# A nanobody against a YCII-related protein

The target was a YCII-related domain-containing protein from Streptomyces spiralis: MWYLVELEYIPDKFAPVRPDHRNYLVGLTREGKLGFAGRFDDDSGGVFLYGPGTEQELQTLMDNDPYILEGVVARRTVRPFVPGVAFGLLPEDHYE

We started from this nanobody: EVQLVESGGGLVQAGGSLRLSCVASGILNIDSAHAWYRQPPGNERDWVATISRRNTYYADSVKGRFTVSRDNAKNTLYLQMNSLEPEDTATYYCWDDNNVIWGQGTLVTVSS

In silico complex, binder last:
């Protein structure tokens, strides 16, 4: 299962933690555990596509995010997600 | 591969000013966040300032004295440092969020 996660950040807290957070996300993409991640244009939060994996694995991955560990996240939403069409984020043959 | 090179460090008296530059070997993404950190002698790296597409953020210790900016045409990030204090003595590093990389650092020494 894939999970679409939206995080809302506390504005004064995210900037100093961002290098650690970015390094963590890059590691997850290399391990095949994160499909994409992005930040809203106003810095208010981000959207993350975790998976494929179990809900238990998802909770572990989120709990180890430096933003979660350092108290950057004000609110979190999680929705099971079925990936559809992507361009420029995944190899074109990924959806054959 | 993108590399970041900081410059503009040096010795300055307290109350003085310096402007640091960070030049990227590749194109800086204006939609990305870029930051300055500093490492005081014998201490861990501390956050100084961040510039994103729409906002700037500053550590409390530098608010009102330091200004972060960037020139996308020159692929350069700047840190204008005014009213320097001995506590500002550190090696200053730039960070590029898009490529997830650090620069090599430039030393700033503020004498009393």

Let's look at the site, numbering each chain sequentially rather than by an antibody scheme. A helical stretch of the target offered Ala15, Pro16 and Pro19 for packing, along with basic Arg18 and Arg22. Nearby, a strand carried Arg39 into an acidic loop, Asp41 to Asp43. The nanobody faced that loop with CDR2, and the helical stretch mainly with CDR3 and its framework.

All structures and outcomes were computed, not measured, with each change judged by how a predictive model rated the interface. We compared each mutant with the parent, meaning the best design up to that point.

## The acidic loop and the helical face

For R54Y/W95V, predicted binding was greatly reduced. In the parent, CDR2's Arg54 formed a salt bridge with target Asp41, and CDR3's Trp95 packed against target Pro19. The mutant, which could not be placed reliably, gave up both a complementary charge and a broad ring.

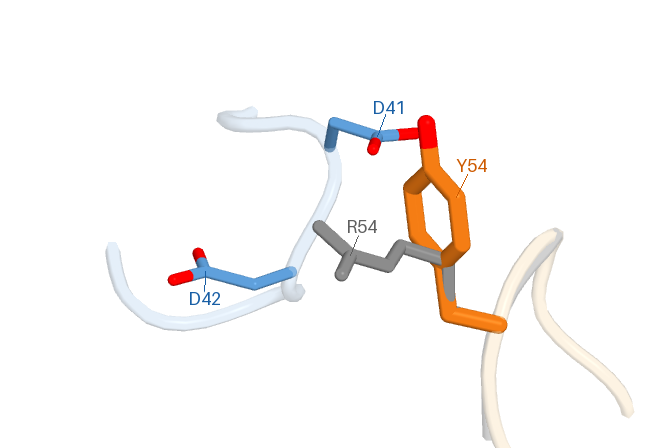
R54Y near target Asp41 and Asp42, overlaid on the parent's pose, with the old side chain gray, the new one orange and target residues blue. Each close-up shows one of several predicted models, with close polar atoms joined by dashes; some don't hold up in repeat predictions, and the text doesn't count them.

S52E/W95S was predicted to destabilize the complex severely, and its pose was uncertain. CDR2's Ser52 had hydrogen-bonded to target Asp43, which would probably repel a glutamate. At 95, serine offered little to cover the target's proline.

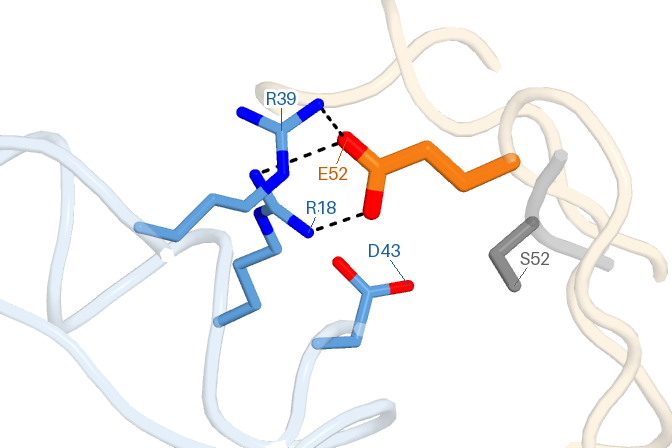
S52E with target Arg18, Arg39 and Asp43.

W95T/N98W was far inferior by the score, with no dependable pose. The nanobody's Asn98 had only grazed target Arg22, and a tryptophan there evidently did not make up for losing the one at 95.

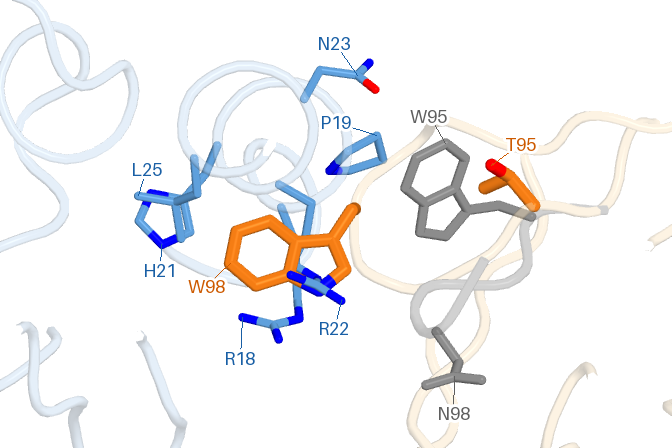
W95T/N98W overlaid on the parent's pose, near target Arg18, Pro19 and Arg22.

Y57F/D97N was predicted to be very harmful, leaving the binding mode unresolved. CDR2's Tyr57 had packed on target Phe14 and Ala15 and hydrogen-bonded to Asp43, while CDR3's Asp97 formed salt bridges with target Arg18, Arg22 and Arg39. Both changes preserved shape, so the missing hydroxyl or charge was the likely cause.

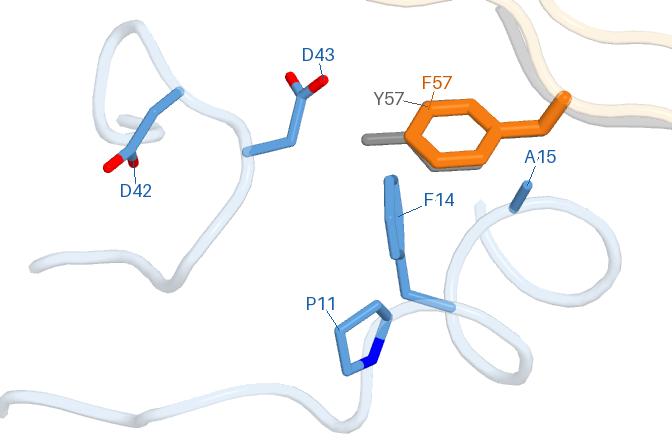
Y57F overlaid on the parent's pose, near target Phe14, Ala15 and Asp43.

## Around the target's arginines

With S32R/V100H, predicted binding was much weaker. CDR1's Ser32 had just brushed target Arg39, and CDR3's Val100 had rested on target Arg22 and Asn23. No reliable pose emerged, but the new arginine may have been repelled, or the histidine may have fitted poorly.

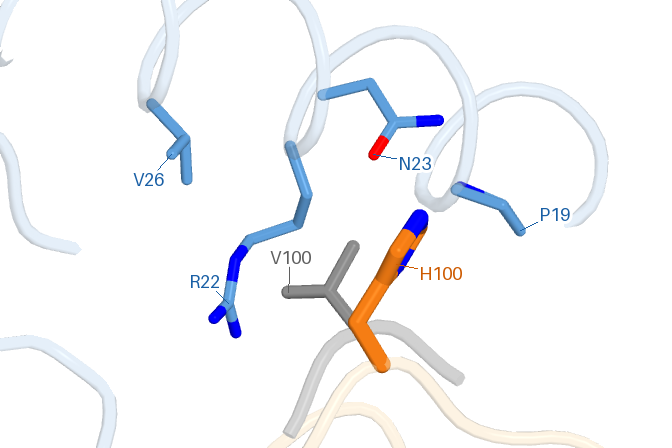
V100H with target Pro19, Arg22, Asn23 and Val26.

D31W/V100H also greatly reduced predicted binding, again without a trustworthy pose. CDR1's Asp31 had bonded to target Arg39 through its backbone, which a bulky tryptophan could have shifted. Histidine 100 was common to both mutants, making it a suspect, though it was never tested alone.

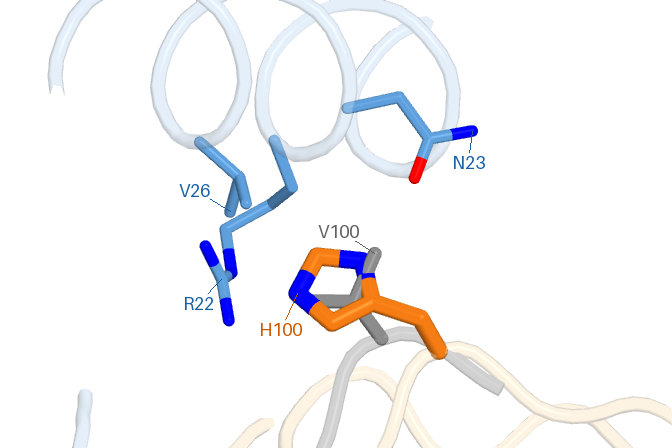
V100H with target Arg22, Asn23 and Val26.

Y57I/D97P was predicted to be strongly destabilizing, and the model could not settle on a placement. Isoleucine lacked Tyr57's ring and hydroxyl. Proline removed the charge that Asp97 offered the target's arginines and also constrained CDR3's backbone.

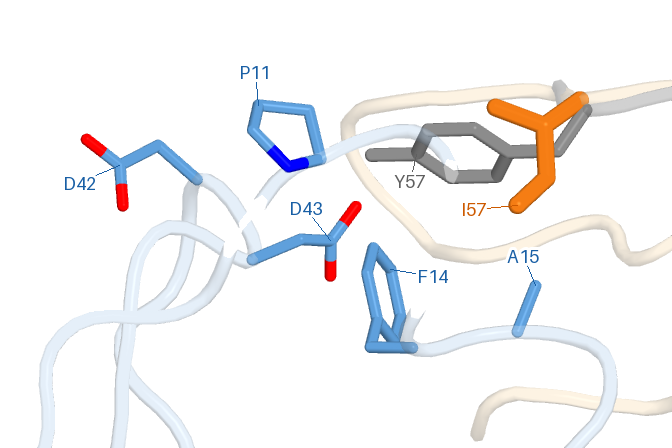
Y57I overlaid on the parent's pose, near target Phe14, Ala15 and Asp43.

## CDR2 and CDR3 across the site

For R54K/W95Y, predicted binding was much weaker. Yet Lys54 kept the salt bridge to target Asp41, and Tyr95 still packed on target Pro19. Elsewhere, framework Tyr37 lost its hydrogen bond to the backbone of target Pro16, and CDR2's Tyr57 left target Ala15. Perhaps these similar side chains seated the nanobody differently.

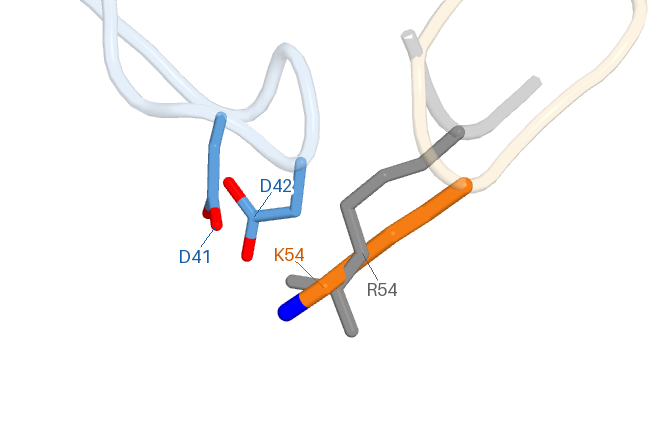
R54K with target Asp41 and Asp42.

T50P/D97E was predicted to do substantial harm and gave no credible pose. CDR2's Thr50 had packed on target Ala15, and proline may have distorted the backbone there. Glutamate kept Asp97's charge, but its extra length may have misplaced it among the target's arginines.

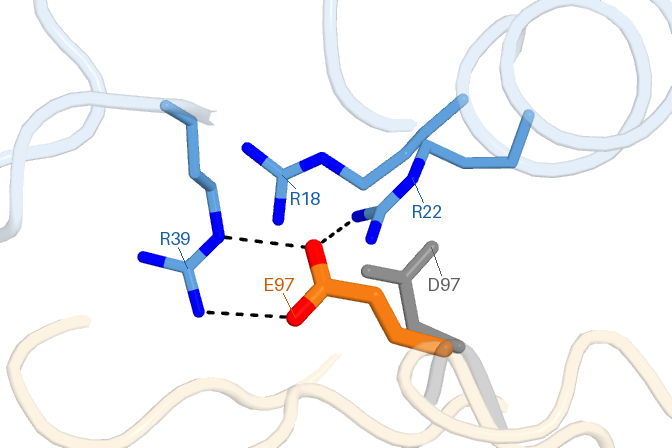
D97E with target Arg18, Arg22 and Arg39.

A33G/Y57P proved far inferior by the score, with an uncertain pose. CDR1's Ala33 had only skimmed target Arg18 and Arg39, whereas Tyr57 had both packed and hydrogen-bonded. Losing the tyrosine seemed the likelier cause, although both changes could have disturbed the backbone.

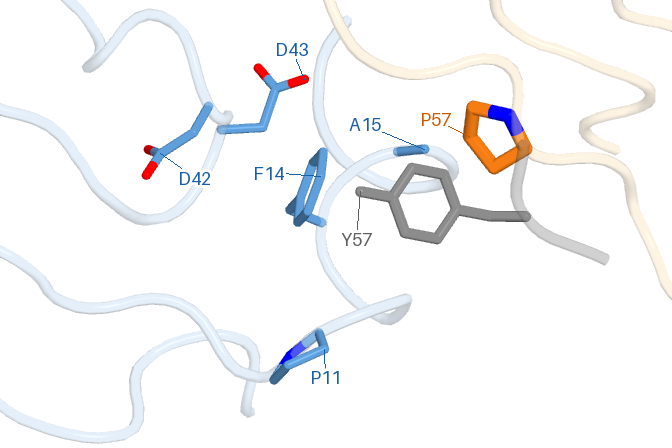
Y57P with target Phe14, Ala15 and Asp43.

## CDR1 and the target's Arg39

With A33D/N98D, predicted binding was improved. Where the old side chains had hardly touched the target, Asp33 formed a salt bridge with target Arg39, and Asp98's backbone hydrogen-bonded to target Arg22 and His94. These gains apparently outweighed the loss of some CDR1 and CDR2 bonds and Asp33's closeness to the like-charged target Asp43. This mutant became the parent.

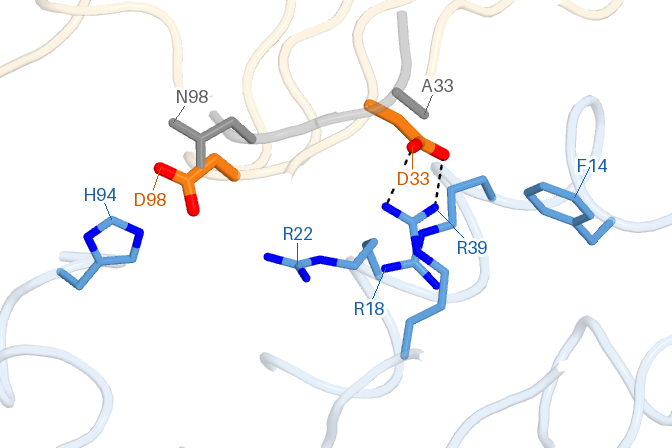
A33D/N98D with target Arg18, Arg22, Arg39 and His94.

N29D/D33L was predicted to stabilize the complex further and was carried forward. Leu33 traded the salt bridge for packing on target Arg18 and Arg39, and the nanobody's Asp31 regained its backbone bond to Arg39. Arginine has a greasy stem, and leucine could plausibly pack there without repelling target Asp43. CDR1's residue 29 made no lasting contact before or after, though it may have contributed indirectly.

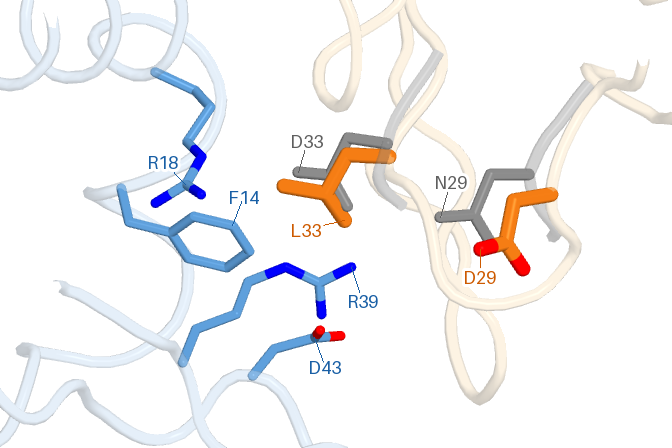
N29D/D33L with target Phe14, Arg18, Arg39 and Asp43.

For L33G/R54T, predicted binding was sharply reduced. Gly33 scarcely reached target Arg39, and Thr54 replaced the salt bridge to target Asp41 with a hydrogen bond to that residue's backbone. The shorter residues probably left both patches poorly covered.

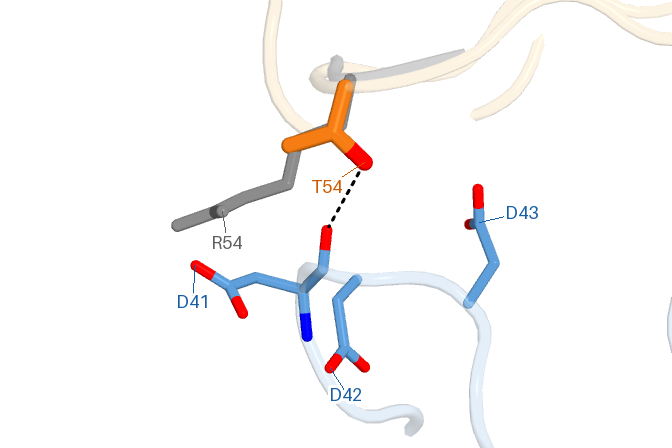
R54T with target Asp41, Asp42 and Asp43.

L33E/W95F was inferior by the score. Glu33 gained a salt bridge to target Arg18 but brought negative charge back near target Asp43. Phe95 only grazed target Pro19, and framework Tyr37 lost its contacts with target Pro16 and Pro19. Notice that several new salt bridges appeared, yet apparently could not offset the poorer packing.

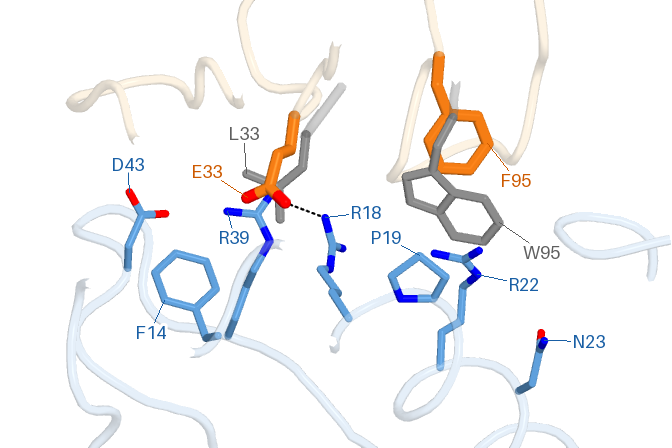
L33E/W95F with target Arg18, Pro19, Arg39 and Asp43.

## The rim of the site

L28I/N99Y was predicted to be helpful and became the parent. CDR3's Asn99 had made no persistent contact, whereas Tyr99 packed on target His94, plausibly widening the interface. CDR1's residue 28 had no stable contact in either form, so its share was unclear. Elsewhere, CDR2's Arg53 recovered a salt bridge to target Asp41, and Trp95 took up packing on target Arg18 as Leu33 and Asp97 lost theirs.

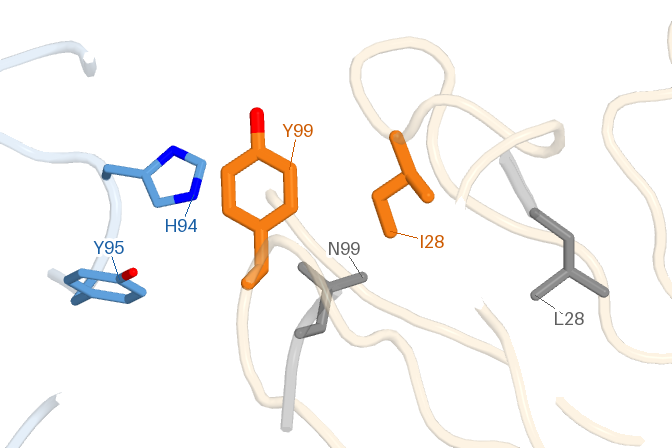
L28I/N99Y with target His94 and Tyr95.

With R54D/D98S, predicted binding was far weaker. Asp54 lost touch with the target's acidic loop, as we might expect of like charges. Ser98 hydrogen-bonded to target His94, but no longer to target Arg22.

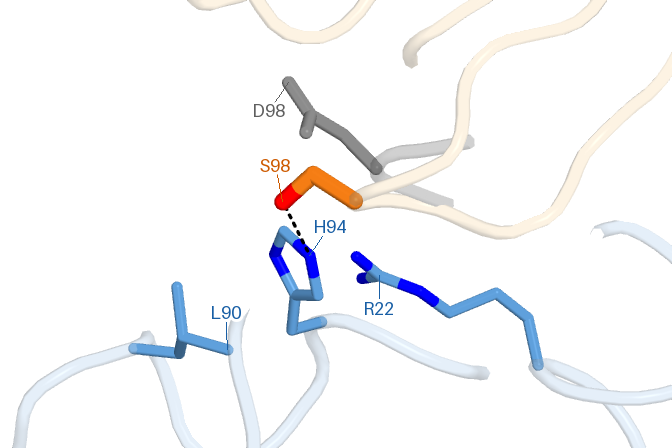
D98S with target Arg22, Leu90 and His94.

R54G/D98L was predicted to destabilize the complex greatly. Gly54 had no side chain to reach target Asp41, and Leu98 packed on target His94 but lost the backbone bond to target Arg22. Glycine brought no repulsion, so the loss of arginine or of Asp98 could apparently be costly without it.

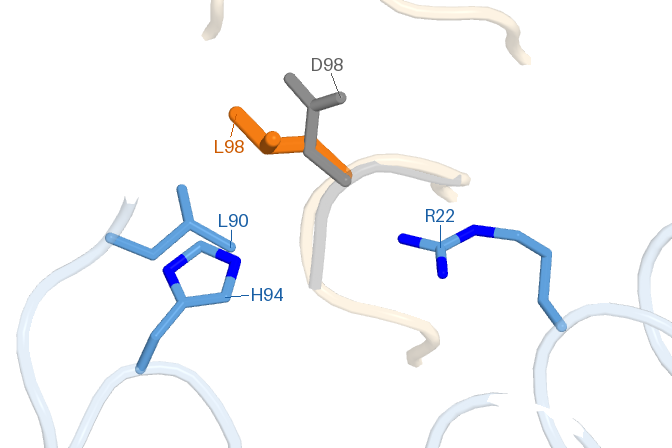
D98L with target Arg22, Leu90 and His94.

S32A/N55R left predicted binding essentially unchanged, and we kept the parent. Ala32 gave up a marginal contact with target Arg39. In CDR2, Arg55 exchanged asparagine's hydrogen bond to target Asp43 for a salt bridge to target Asp12, perhaps an even trade.

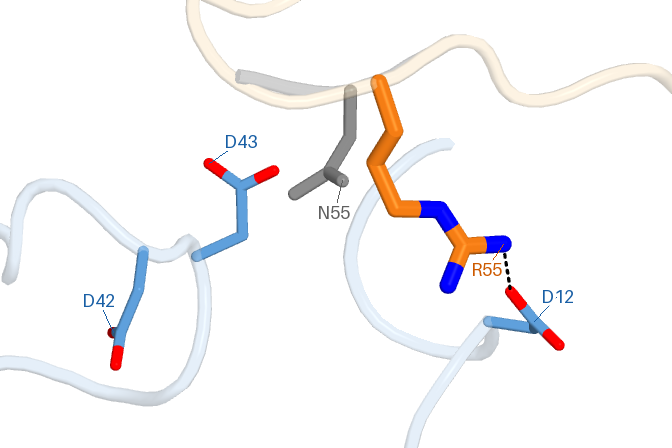
N55R with target Asp12, Asp42 and Asp43.

## The whole interface

The best design carried L28I/N29D/A33L/N98D/N99Y. Its interface was confidently modelled, and its predicted binding was much stronger than at the start.

Its sequence was: EVQLVESGGGLVQAGGSLRLSCVASGIIDIDSLHAWYRQPPGNERDWVATISRRNTYYADSVKGRFTVSRDNAKNTLYLQMNSLEPEDTATYYCWDDDYVIWGQGTLVTVSS

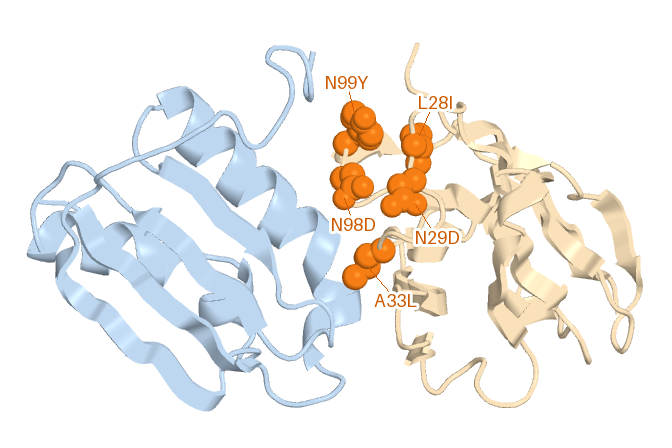
The final complex, with the target pale blue, the nanobody pale orange and side chains that differ from the start as orange spheres.

So what did this target want? Because changes came in pairs, we can only infer preferences at single positions. At the target's acidic loop, the predictions favored arginines at nanobody positions 53 and 54, with Ser52, Asn55 and Tyr57 hydrogen-bonding to Asp43, though arginine appeared tolerable at 55. Against the target's three arginines, they favored the short acidic side chain of Asp97, with Asp98 alongside.

On the helical face, they favored aromatic packing by Trp95, supported by framework Tyr37, Trp47 and Trp102, with Thr50 and Val100 nearby. Leucine suited position 33, finally resting on target Phe14 and Arg39, and tyrosine suited 99, against target His94.

The predictions argued against replacing Arg54, Tyr57, Trp95 or Asp97, even with close relatives, since every mutant that did so fared worse. They also cautioned against histidine at 100, prolines at contact positions and acidic side chains crowding the target's acidic loop.